Recognition of ribonuclease P protein component 4 by a minibinder

The target is ribonuclease P protein component 4 from Acidilobus.

Target sequence: MLEDIMRLSQFSFSAAQEGDFDLSSRVNELIIRISQMTRVRLPPEIKRTYCKRCKVSLIPGVTLSVRVRSQGRQKYVVRRCLVCGYIHRMPLGRQSGGKEPAA

Starting binder sequence: QSKAKRRMKKAKKKFIKKVKKKIKKLSPKVKKKIRKKLRKFANSADDSADSILNFYEELLKDISKEKVDAFTELLLDIVDSIKADAAQ

All structures and binding effects described here are computed, and only experiment could confirm them.

Round 1 changes Leu76 to Asn in the binder's fourth helix, and the binder is now predicted to bind far less readily than its parent, the best design so far. Leu76 rests against the target's Asp4, Arg7 and Leu8, whereas the mutant has no reliable docked structure. A small amide is probably a poor substitute for that hydrocarbon surface, and leucine stays.

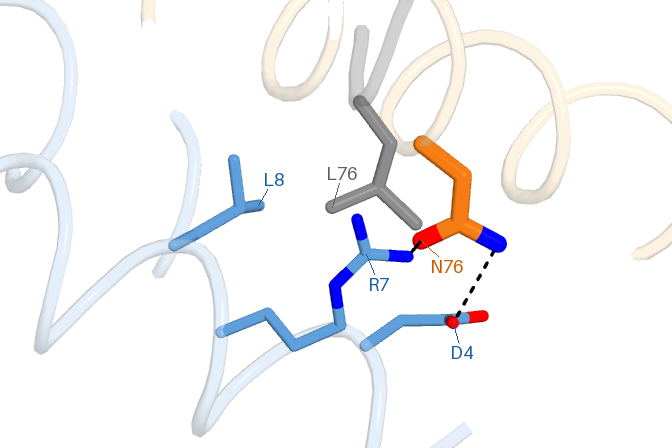
Leu76 to Asn, with the old side chain in gray, the new one in orange and the target's Asp4, Arg7 and Leu8 in blue. Each close-up shows one of several predicted models, with close polar atoms joined by dashes; a bond that most other predictions lack is treated as absent in the text.

Round 2 changes Ile82 to Arg in the same helix, and the mutant is expected to bind less avidly than the parent. Arginine keeps isoleucine's contact with target Leu23 and forms a salt bridge with target Asp20, but gives up target Phe11. The exposed ion pair apparently fails to repay the packing lost here and elsewhere, so the mutation is dropped.

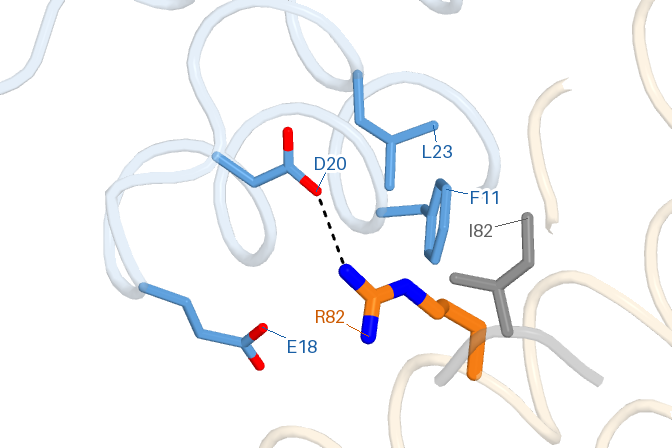
Ile82 to Arg, with the target's Phe11, Glu18, Asp20 and Leu23.

In round 3, Lys36 to Arg, Asn54 to Asp and Leu60 to Gly together make the binder far inferior in predicted binding. In the parent, Lys36 of the second helix has no lasting target contact, while in the third helix Asn54 hydrogen-bonds to target Arg26 and Leu60 lies against target Arg33. The discarded mutant has no dependable binding mode. Glycine removes packing and tends to weaken helices, but its share of the loss is unknown.

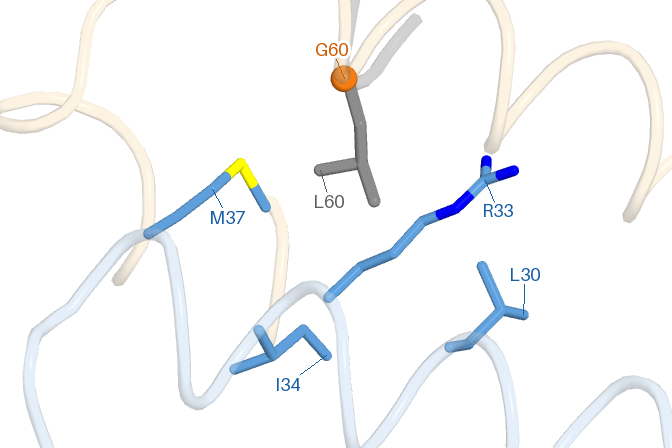
Leu60 to Gly, with the target's Leu30, Arg33, Ile34 and Met37.

Round 4 combines Leu53 to Val, Leu76 to Glu and Lys83 to Gln, and the binder is predicted to engage the target much less readily. The original residues touch the target's Arg26, its Asp4–Arg7–Leu8 patch and its Phe11, respectively. The mutant cannot be placed with confidence and is set aside. A polar residue at 76 recalls round 1, although any of the three mutations could contribute.

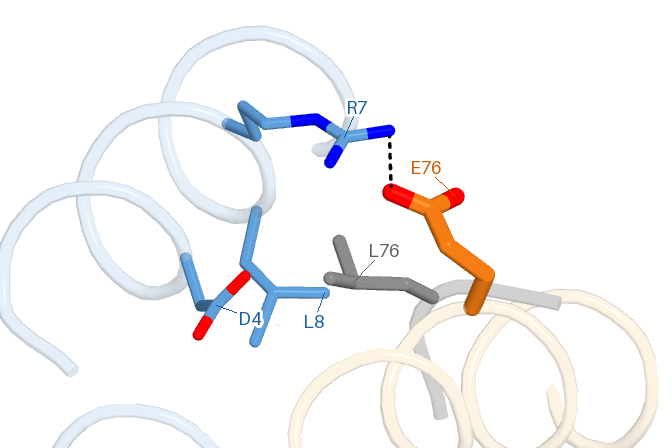
Leu76 to Glu, with the target's Asp4, Arg7 and Leu8.

The mutant of round 5, Leu75 to Val, is expected to bind far less avidly. From the fourth helix, Leu75 reaches the target's Leu8 and Leu30, but with valine no convincing complex emerges. Valine is shorter and less suited to a helix, so hydrophobicity alone seems insufficient. The parent stands.

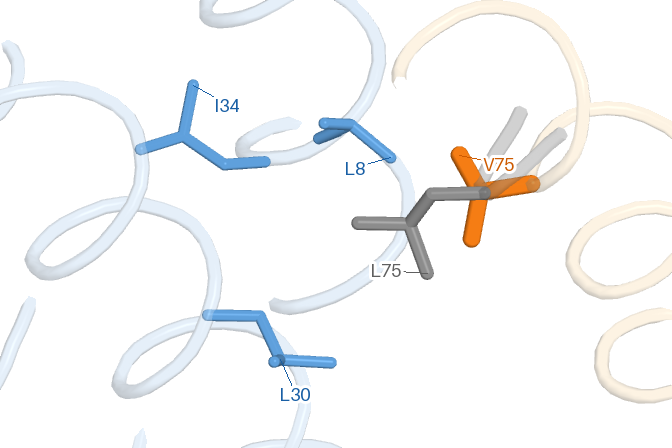
Leu75 to Val, overlaid on the earlier design's pose, with the target's Leu8, Leu30 and Ile34.

In round 6, Asn54 to Asp, Lys65 to Ser and Asp69 to Ser leave the binder roughly on par with the parent in predicted binding. Asp54 turns the hydrogen bond with target Arg26 into a salt bridge. In the fourth helix, Ser65 removes a positive charge near target Arg39, and Ser69 exchanges packing on target Met1 for a hydrogen bond to target Asp4. However, binder Leu75 loses both its contacts, and binder Glu73 comes near the like-charged Asp4. Gains and losses may cancel, and nothing is carried forward.

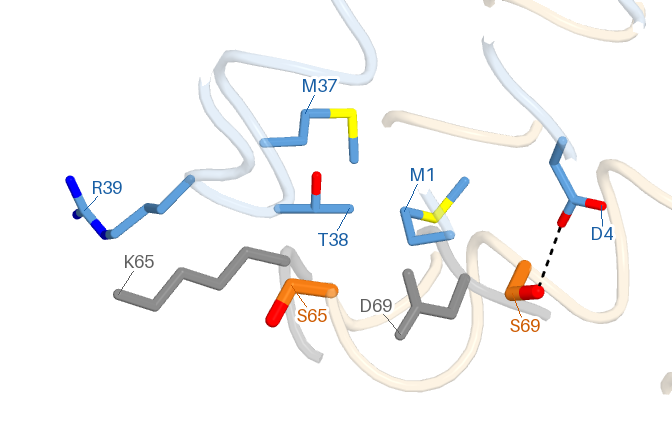
Asp69 to Ser and Lys65 to Ser, with the target's Met1, Asp4, Met37, Thr38 and Arg39.

Round 7 brings Asn54 to Glu, Thr72 to Gly and Leu75 to Asn, and the binder is predicted to bind far less readily. The mutations alter the hydrogen-bond partner of target Arg26, remove a side chain lying on target Met1 and Asp4, and put a polar group where leucine meets two target leucines. With no trustworthy complex, their effects cannot be separated. All three are dropped.

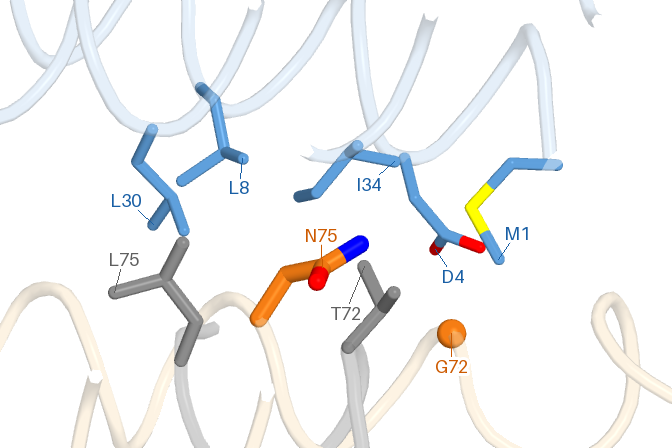
Leu75 to Asn and Thr72 to Gly, with the target's Met1, Asp4, Leu8, Leu30 and Ile34.

Round 8 changes Lys83 to Tyr, late in the fourth helix, and this mutant is expected to bind much less avidly. Lysine lies against target Phe11. Tyrosine might in principle stack on that ring, yet no reliable binding mode appears. A long, flexible side chain may fit better here, and lysine remains.

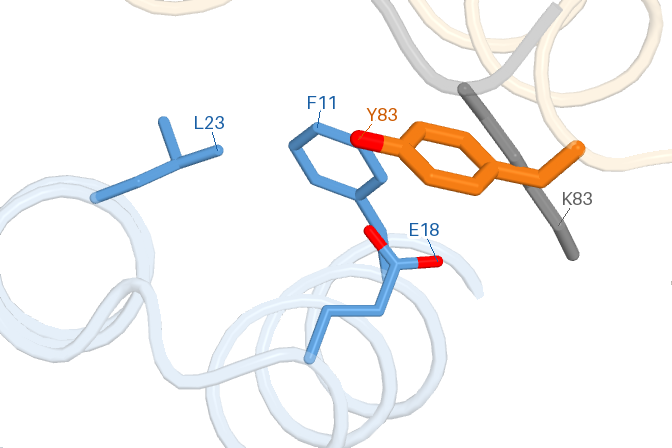
Lys83 to Tyr, with the target's Phe11, Glu18 and Leu23.

In round 9, Lys65 to Ser alone makes the binder superior in predicted binding. Lysine sits close to target Arg39, whereas serine merely grazes target Met37 and Thr38. The gain probably comes from relieving charge repulsion, a benefit that the accompanying mutations may have masked in round 6. This mutant becomes the parent.

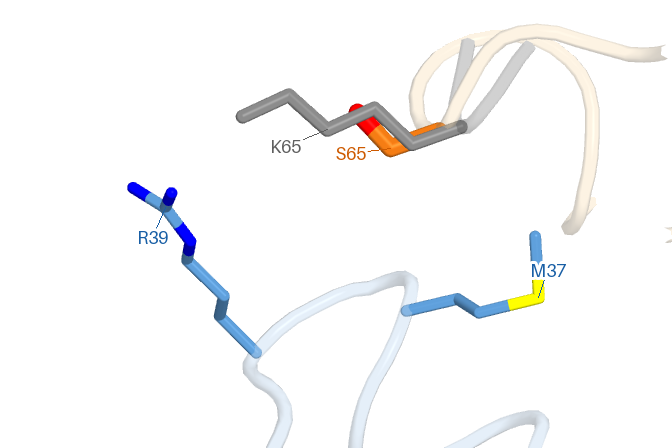
Lys65 to Ser, with the target's Met37 and Arg39.

Round 10 changes Lys83 to Ile, and the binder is now predicted to bind far less readily. Both side chains touch target Phe11, so the contacts do not explain the loss. As with tyrosine, a more hydrophobic replacement brings no advantage, and it is rejected.

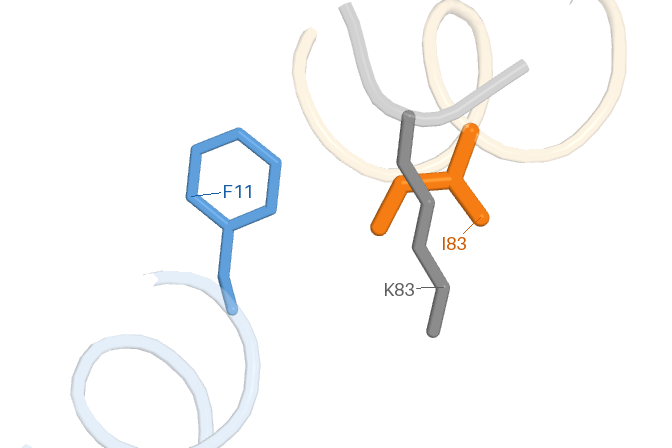
Lys83 to Ile, with the target's Phe11.

The mutant of round 11 carries Ala49 to Met, Asp50 to Met and Glu57 to Asp, all in the third helix, and is expected to bind more avidly. Met49 reaches target Phe11 and Leu23, where alanine makes no steady contact. Met50 trades a salt bridge with target Arg26 for packing on target Asp22, Leu23 and Arg26. Asp57 pairs with both Arg26 and Arg33 of the target, whereas the parent's glutamate pairs only with Arg26 and touches Leu30. Broader packing and a well-placed charge plausibly outweigh contacts lost by binder Leu75 and Ile82. All three are kept, though none can be credited alone.

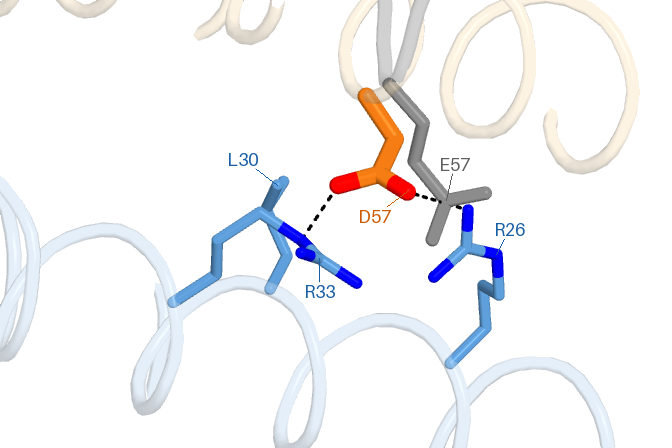
Glu57 to Asp, with the target's Arg26, Leu30 and Arg33.

In round 12, Val79 to Ile in the fourth helix yields a binder predicted to be superior to its parent. Both residues lie against target Phe11, and the extra carbon may cover the ring more fully. Binder Glu73 also gains a contact with target Asp4. Isoleucine is carried forward.

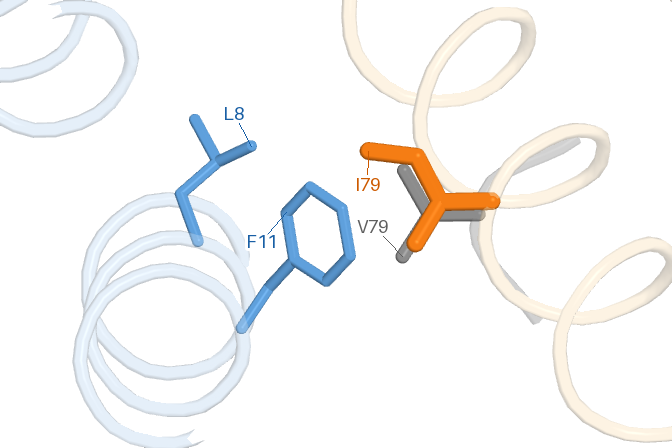
Val79 to Ile, with the target's Leu8 and Phe11.

Round 13 changes Asp69 to Ser alone, and the binder is predicted to bind much less readily. Aspartate touches target Met1, despite lying near the like-charged target Asp4. Serine makes no lasting contact, and binder Glu73 loses its own with Asp4. In round 6, serine found a hydrogen bond, so its effect may depend on the surrounding residues. Aspartate stays.

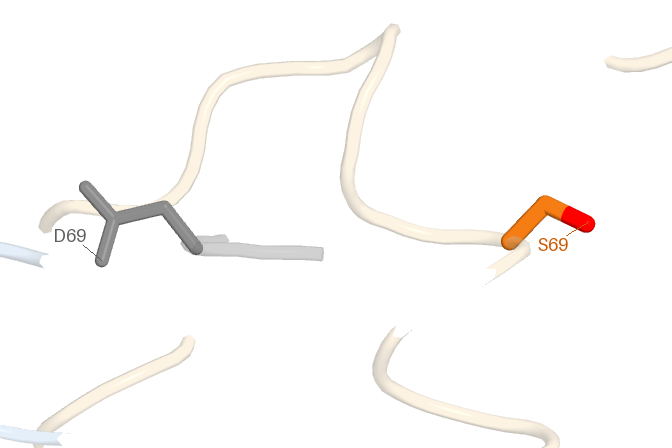
Asp69 to Ser, with the old binder overlaid on the new pose and no target residue near enough to be drawn.

Round 14 combines Leu59 to Ile, Lys67 to His and Glu73 to Ser, and the mutant is expected to bind more avidly. Positions 59 and 67 make no steady target contact before or after. Glu73 presses against target Asp4, acid against acid, while serine only brushes it. Binder Leu53 and Asp57 also gain contact with target Leu30, and binder Tyr56 with target Ile34. Relief of repulsion is a plausible but untested explanation. All three mutations enter the parent.

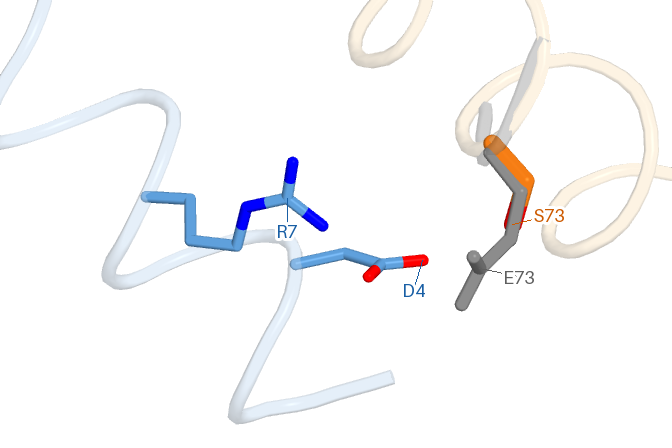
Glu73 to Ser, with the target's Asp4 and Arg7.

In round 15, Leu76 to Asp leaves the binder far inferior in predicted binding. Aspartate forms a salt bridge with target Arg7, but loses target Leu8 and brings negative charge close to target Asp4. As with asparagine and glutamate, the likely problem is a polar group at a site suited to hydrocarbon. Leucine is retained.

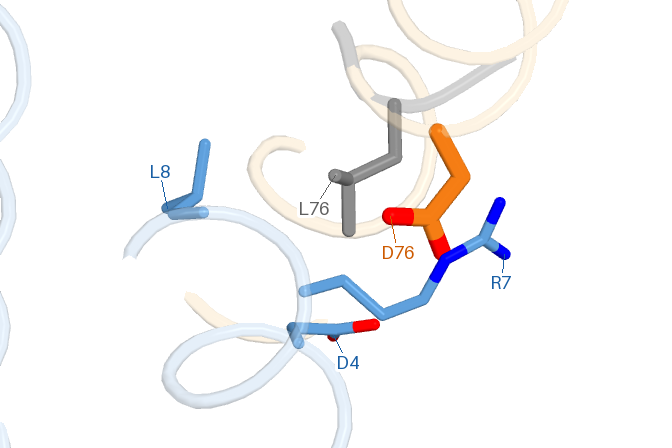
Leu76 to Asp, with the target's Asp4, Arg7 and Leu8.

Round 16 brings Asp69 to Glu, Thr72 to Gly and Ile79 to Val, and the binder is predicted to bind far less readily. Glu69 keeps target Met1 and escapes the repulsion from target Asp4. Gly72 loses threonine's contact with Asp4, Val79 still touches target Phe11 but reverses round 12, and binder Tyr56 loses target Ile34. Thinner packing and a more flexible helix may both contribute, and the set is discarded.

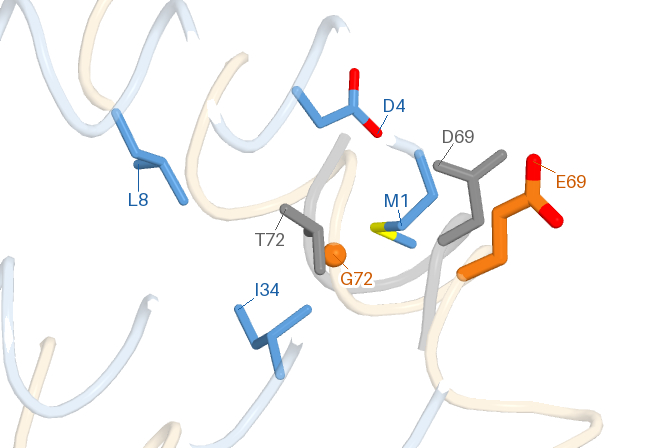
Asp69 to Glu and Thr72 to Gly, with the target's Met1, Asp4, Leu8 and Ile34.

The best design is therefore that of round 14, which has a confidently modelled interface and is predicted to bind far better than the starting binder. It gains Met49, Met50, Asp57, Ile59, Ser65, His67, Ser73 and Ile79.

Final binder sequence: QSKAKRRMKKAKKKFIKKVKKKIKKLSPKVKKKIRKKLRKFANSADDSMMSILNFYDEILKDISSEHVDAFTSLLLDIIDSIKADAAQ

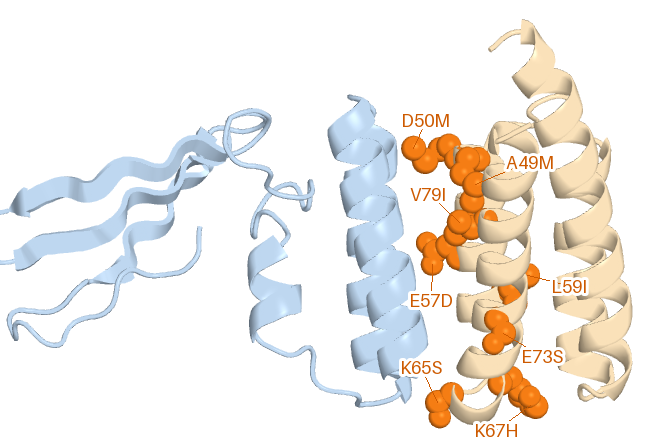
The final complex, with the target in pale blue, the binder in pale orange and the side chains that differ from the start as orange spheres.

Against this target, the predictions favor hydrophobic packing from the binder's third and fourth helices. Leu76 covers the target's Asp4, Arg7 and Leu8, while Ile79 and Met49 meet its Phe11. Met50, Leu53, Tyr56, Leu60 and Val68 follow the target helix from Asp22 to Thr38, and Asp69 and Thr72 meet the target's Met1 and Asp4, respectively. Polar partners suit the target's arginines: Asn54 for Arg26, Asp57 for Arg26 and Arg33, and Asp80 for Arg7. Small neutral side chains are favored at binder position 65 and, less certainly, 73, where like charges otherwise meet.

The predictions disfavor polar residues at binder position 76 and arginine at 82, even when a salt bridge results. Glycine at 60 or 72 is suspect, though tried only in combinations. Asp69, Leu75 and Lys83 appear best left in place, even though the last two are not among the final interface contacts.